Point mutants of a nanobody against ribosomal protein uL13

The target is the bacterial large ribosomal subunit protein uL13: MEKIIVDAQNKSLGRLSTEIAYYLQGKHRTDYDPSKDFPVFVYVKNLDKVKFTGKKFDQKVFYKHTGYIGHLKEIKLKDLWGKNKLKVLKLVLSRMLPKNKLREKRLKRIKLLEENGQTTSSFN

The starting nanobody, numbered sequentially, is: QVQLQESGGGLVQPGGSLRLSCAASGSIDGIFAAGWYRQAPGKQREPVAISRIFDPEYYAEPVKGRFTISRDNAQNKVYLQMNSLKPEDTAVYYCWLGQMRSDRPSWGQGTQVTVSS

Computed backbone of the complex, before any changes:
Amino acid sequence: MEKIIVDAQNKSLGRLSTEIAYYLQGKHRTDYDPSKDFPVFVYVKNLDKVKFTGKKFDQKVFYKHTGYIGHLKEIKLKDLWGKNKLKVLKLVLSRMLPKNKLREKRLKRIKLLEENGQTTSSFN
Amino acid sequence: QVQLQESGGGLVQPGGSLRLSCAASGSIDGIFAAGWYRQAPGKQREPVAISRIFDPEYYAEPVKGRFTISRDNAQNKVYLQMNSLKPEDTAVYYCWLGQMRSDRPSWGQGTQVTVSS
Repeated sequence: MEKIIVDAQNKSLGRLSTEIAYYLQGKHRTDYDPSKDFPVFVYVKNLDKVKFTGKKFDQKVFYKHTGYIGHLKEIKLKDLWGKNKLKVLKLVLSRMLPKNKLREKRLKRIKLLEENGQTTSSFN
Repeated sequence: QVQLQESGGGLVQPGGSLRLSCAASGSIDGIFAAGWYRQAPGKQREPVAISRIFDPEYYAEPVKGRFTISRDNAQNKVYLQMNSLKPEDTAVYYCWLGQMRSDRPSWGQGTQVTVSS
């Protein structure tokens, strides 16, 4: 079991997500093997200090199926970020991670690191 | 799809130098790592030097201080400067490249390096 701390301060959400996806997949390892699940747990500190460009924060949207055929609900980044920053991070990461059986497991390995080194499983 | 072409291998005397080059072509999107592996006869392929976008460069212990990896991202090339070569550096050297969107790294065909007097 490997644990890696990633500092989000002064990083864009996209850059942060790219770095986290890199670690979750074990791509930093010299024994990297895409067929293996080597558990890497990523602890994110300073998630509240992620930088946004003004246009990205105001304009980015996510879509959610409402259960009706052909119907999508628009959810703005800034609204979701205000409610649950970790959820936004996981949404972006789910689109970056390979669509295989490991994706959901890897998303669960992201934790928040509190200012004093304590961890949380969610940010609500 | 990415294609890798190595060059710069050959026969060199002990203490000599070689510079390996790897040119990447095709659909290249988001390189997270690029580097060199080698395989000597009867041995397993092993990492030699790897440039990683979020971590310090990796060098295998036998090559530290003698080999230097570098990248030209504008031309999608990776280089391995090999100085003070020893007979134990004799191997086929493989270029290796990992893309952020891909589960599978790309490998070159290999280039022979032979260090012998």

All structures, and all gains, losses and ties in binding described here, come from computation rather than measurement.

With the starting nanobody as the reference, Y58Q is predicted to diminish binding sharply. Y58, in CDR2, packs against target T30, whereas the mutant cannot be placed reliably on the target. Glutamine may lack the broad ring surface that this contact needs.

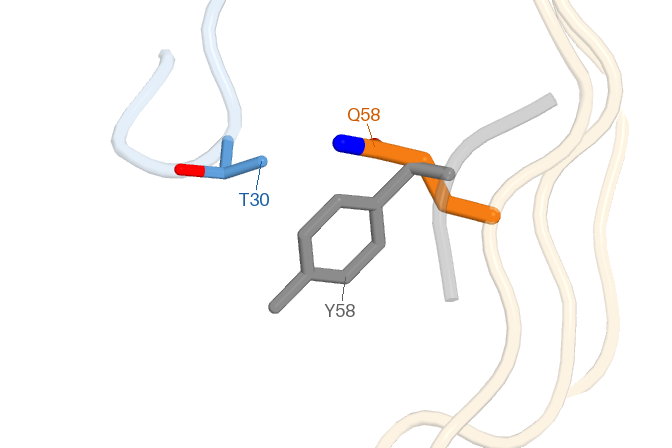
Y58Q beside target T30, with the old side chain gray, the new one orange and target residues blue. The close-ups each come from a single predicted structure, whose polar contacts are dashed; the text counts only contacts that most of the models share.

D55Y with Q99R is far inferior by the score. In the reference, CDR2 residue D55 hydrogen-bonds to target Y22 and Y23, and the backbone of CDR3 residue Q99 bonds to target K27. No convincing complex emerges. A ring may crowd the tyrosines, or arginine may be unwelcome near a lysine.

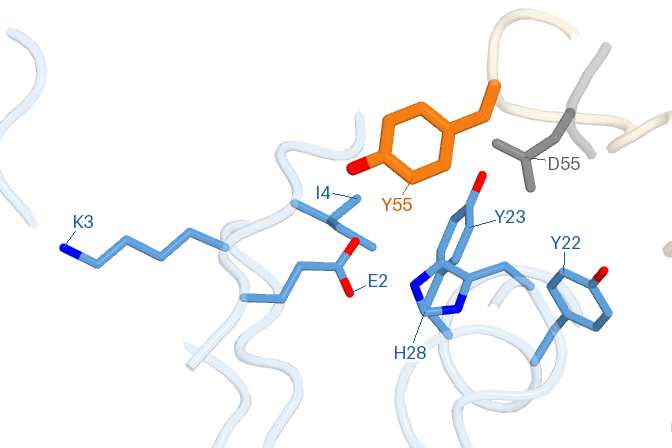
D55Y with target Y22, Y23, H28 and nearby residues.

Combining F54D and Y58W is expected to hurt greatly, and leaves the binding mode uncertain. F54, in CDR2, lies against target helix residues T18, E19 and Y22. Aspartate would remove that packing and bring a negative charge toward E19, although tryptophan could also fit poorly against target T30.

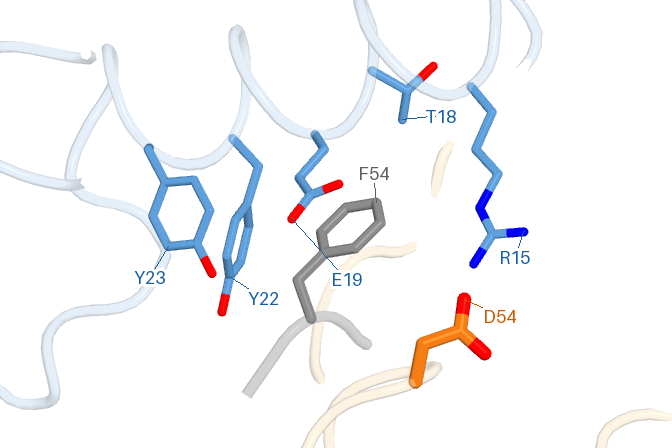
F54D laid onto the reference pose, with target R15, T18, E19, Y22 and Y23.

F32V, in CDR1, leaves computed binding about the same. Valine touches target Y22 and K27 as phenylalanine does, so a ring seems unnecessary here. Binder I50, R52 and F54 add packing on target T30, H28 and Y23, respectively, without clear benefit. The mutation is not retained at this step.

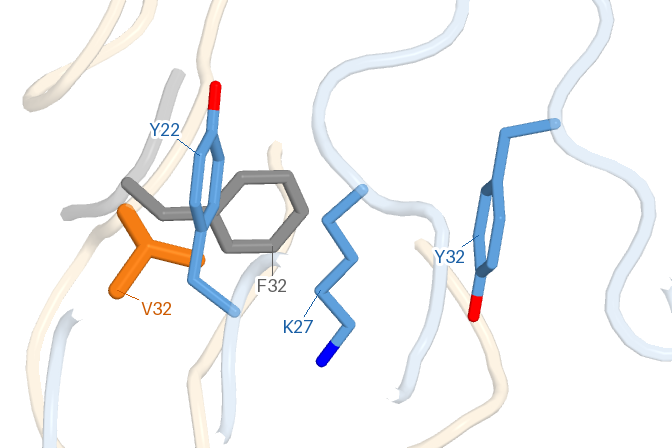
F32V with target Y22, K27 and Y32.

The R52Q, Y58F mutant is much less likely to bind, by the model, and has no dependable pose. Glutamine may not reach the backbone of target H28, to which CDR2 residue R52 hydrogen-bonds. Phenylalanine keeps a ring for target T30 but lacks the hydroxyl, so either mutation could be responsible.

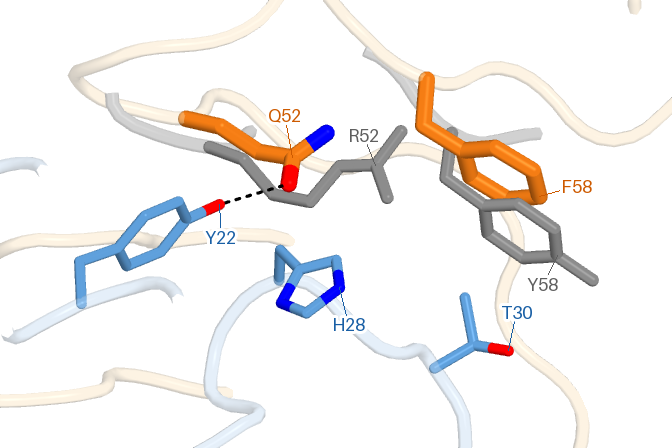
R52Q and Y58F with target Y22, H28 and T30.

Computed binding goes up with S102Y, in CDR3, and this mutant becomes the reference. Serine and tyrosine make the same backbone hydrogen bond to target K27, so the contacts do not explain the gain.

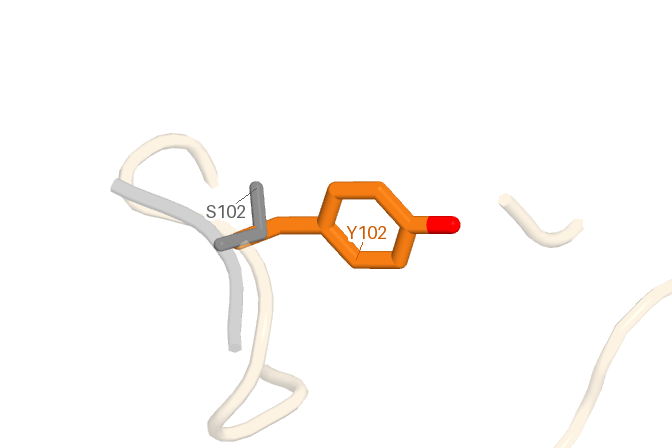
S102Y, with no target residue close enough to be drawn.

Adding G30L while reverting Y102S is expected to hurt. Leucine gives CDR1 new packing on target T18, and binder F32 and D55 gain packing on target Y32 and Y22, but binder D103 loses its backbone bond to target Y32. Undoing the helpful tyrosine may account for the decline, leaving the effect of leucine unknown.

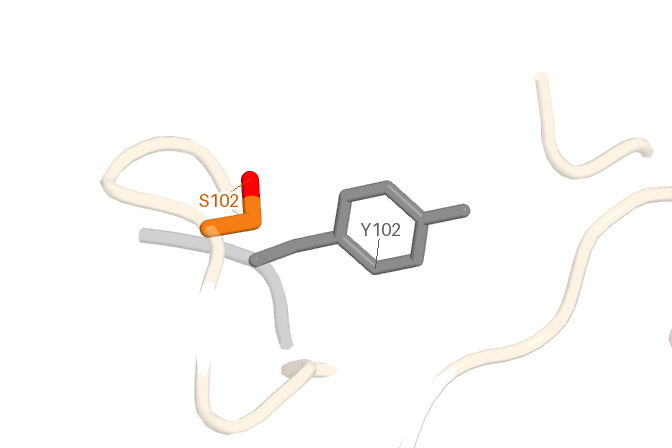
Y102S, with no target residue near enough to show.

D55G together with P105R is predicted to diminish binding severely, with no credible arrangement of the complex. Glycine removes the side chain that bonds to target Y22 and Y23 and may loosen CDR2. Arginine replaces a CDR3 proline that only grazes target Y32, adding charge against an already basic protein.

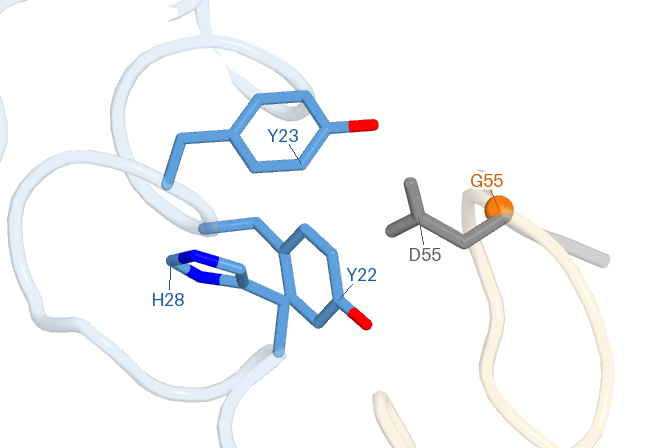
D55G with target Y22, Y23 and H28.

The F32V, D55N mutant is superior by the score and takes over as the reference. V32 preserves the packing on target Y22 and K27. N55 bonds to and packs against target Y22, whereas aspartate also engaged Y23. Binder R52 gains packing on target H28, binder M100 switches its backbone bond from target K27 to Q25, and binder R101 bonds to the backbone of target R95. The earlier neutrality of F32V hints that the similarly sized but uncharged asparagine matters, although D55N is never tested alone.

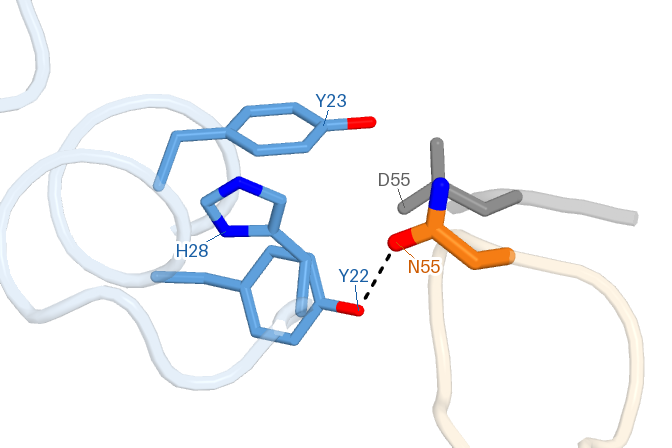
D55N with target Y22, Y23 and H28.

Computed binding goes down steeply for F54Y with R101G, and the pose becomes unreliable. Tyrosine adds a hydroxyl to the ring lying on target T18, E19 and Y22. Glycine removes the CDR3 arginine's bond to target R95, along with a positive charge near target K99. A crowded ring site and a floppier loop are both plausible causes.

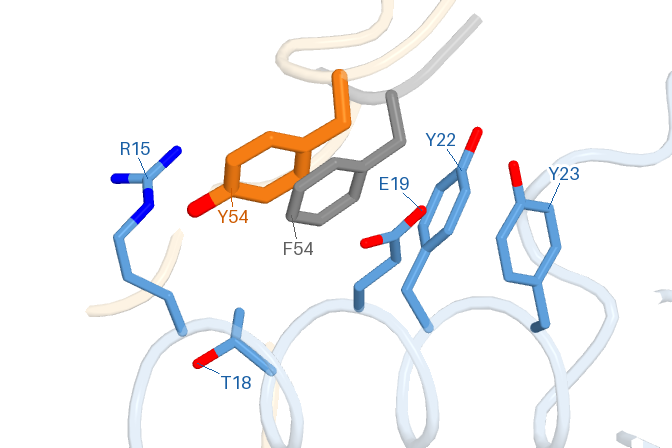
F54Y superimposed on the reference pose, with target R15, T18, E19, Y22 and Y23.

R52T alone makes the nanobody far less likely to bind, by the model, which finds no trustworthy complex. Arginine both packs on target H28 and bonds to its backbone. Threonine is probably too short to do the same, and a need for arginine's reach would also fit the earlier R52Q result.

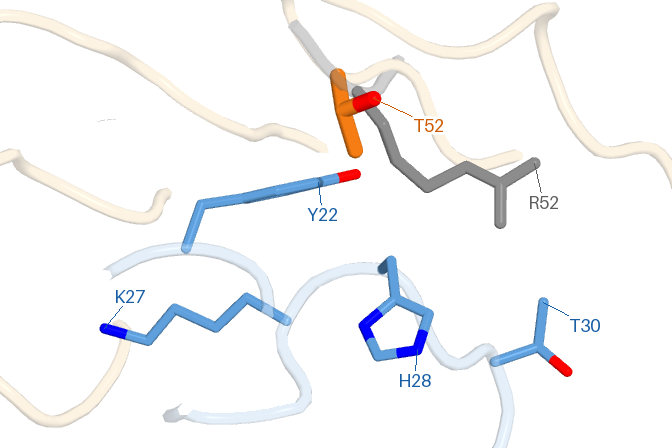
R52T placed in the reference pose, with target Y22, K27, H28 and T30.

F54I is also expected to hurt badly and yields no well-defined pose. Isoleucine is still hydrophobic, but it is branched rather than flat. The surface formed by target T18, E19 and Y22 thus appears to select for shape, and the mutants carrying aspartate or tyrosine are consistent with a specific preference for phenylalanine.

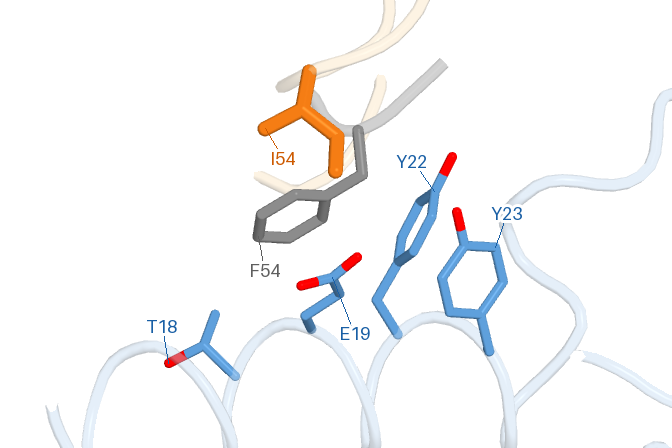
F54I overlaid on the reference pose, with target T18, E19, Y22 and Y23.

R101H with D103L, both in CDR3, is inferior by the score. Histidine gives up the bond to target R95 and only brushes target K27. Leucine keeps the backbone bond to target Y32 and the packing on P98, but forfeits the aspartate's hydrogen bond to target N100 and salt bridge with R106. Elsewhere, binder N55 and P105 lose packing, binder P47 gains it, and M100 bonds to target K27 instead of Q25. The lost polar contacts probably outweigh any relief of repulsion from target K99.

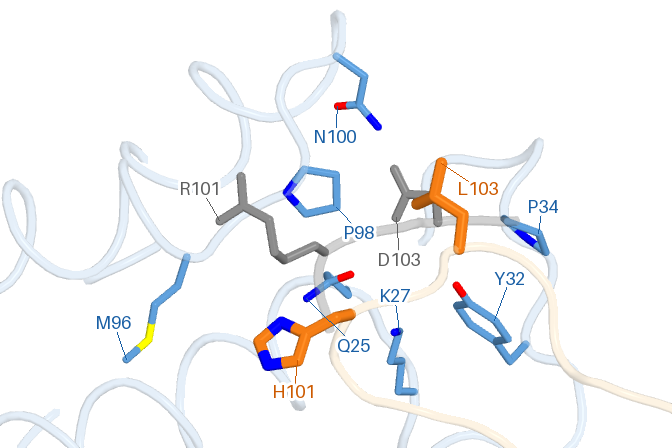
D103L and R101H with target residues including K27, Y32, P98 and N100.

G98A and P105L, also in CDR3, are together predicted to boost binding, and both enter the reference. Alanine packs on target K27, where glycine had no lasting contact. Leucine covers target Y32 as well as the P34 that proline touched. Binder M100 regains its backbone bond to target K27, while D103 loses its own to target Y32. Both side chains seem to fill space with nonpolar surface, but their contributions cannot be separated.

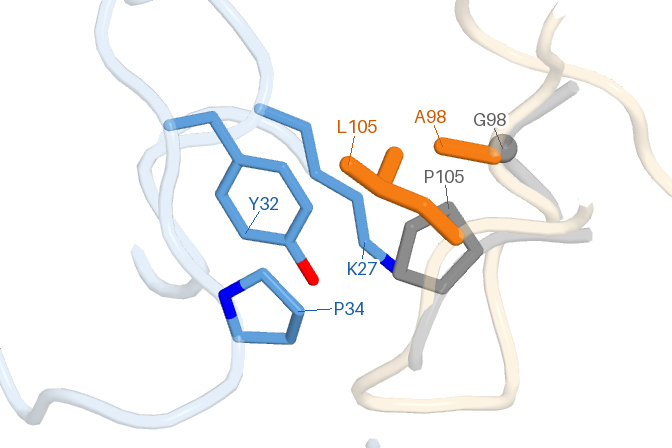
P105L and G98A with target K27, Y32 and P34.

With N55W, computed binding goes down markedly and the nanobody has no clear placement. In the current reference, asparagine bonds to both target Y22 and Y23 and packs on Y22. Tryptophan is probably too bulky to preserve this arrangement. Together with the tyrosine and glycine mutants, this suggests a site suited to a compact polar group.

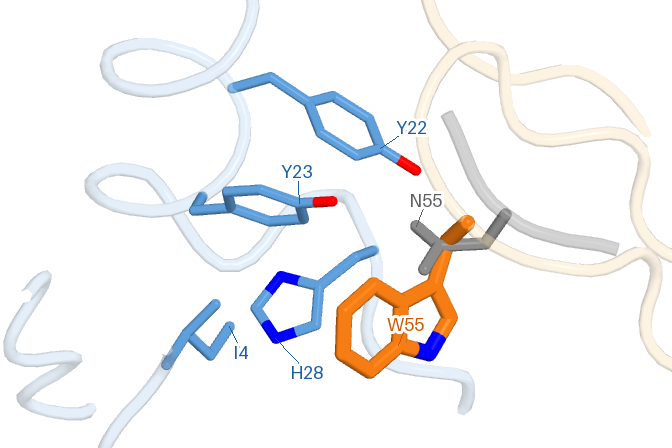
N55W with target I4, Y22, Y23 and H28.

The R104S, L105F mutant is far inferior by the score. Serine, like the arginine it replaces, makes only glancing contact with target Y32 and P34. Phenylalanine packs on target Y32 but loses P34. A rigid ring may suit this spot less well than leucine, though the contact change seems small for so large a decline and R104S may contribute.

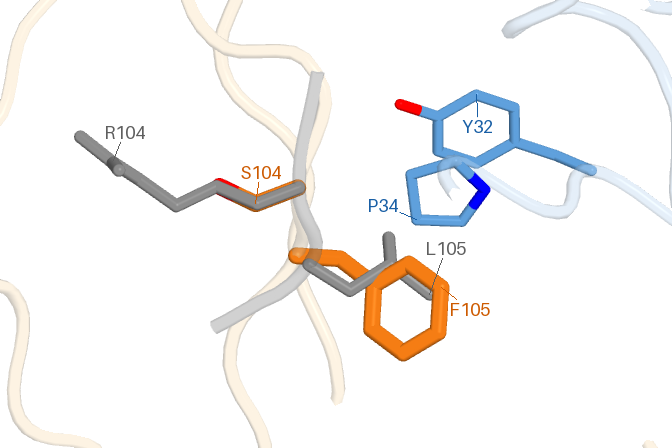
L105F and R104S with target Y32 and P34.

The best design carries F32V, D55N, G98A, S102Y and P105L. Its interface is modelled with confidence, and it is predicted to bind much better than the starting nanobody: QVQLQESGGGLVQPGGSLRLSCAASGSIDGIVAAGWYRQAPGKQREPVAISRIFNPEYYAEPVKGRFTISRDNAQNKVYLQMNSLKPEDTAVYYCWLAQMRYDRLSWGQGTQVTVSS

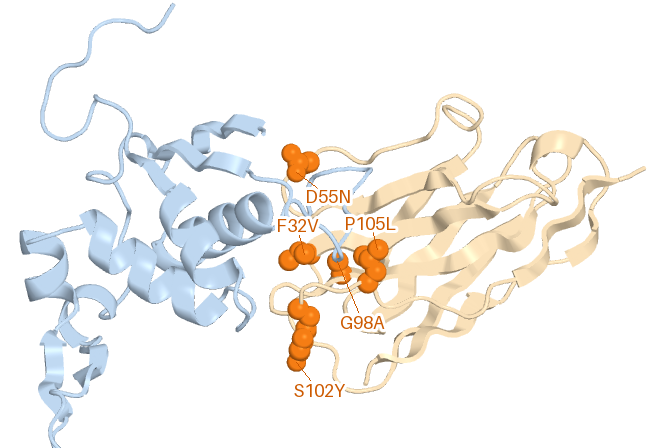
The final complex, with the target pale blue, the binder pale orange and side chains that differ from the start as orange spheres.

The predictions favor a binder that covers the target helix from T18 to Y23 and grips the following loop. On the helix, they favor phenylalanine at binder position 54 and a small hydrogen-bonding residue such as asparagine at 55, alongside the packing of M100 and either valine or phenylalanine at 32. On the loop, they favor arginine at 52 for target H28 and tyrosine at 58 for target T30, whose backbone also bonds to framework Y37. CDR3 holds target K27 through backbone bonds from positions 99, 100 and 102, with tyrosine preferred at 102 for unclear reasons.

With less certainty, since they are tested only in pairs, the predictions favor alanine at 98 against target K27, leucine at 105 across target Y32 and P34, arginine at 101, and aspartate at 103 for target N100 and R106. They argue against shortening R52, replacing F54 or Y58, putting a large ring or glycine at 55, and introducing phenylalanine at 105 together with serine at 104.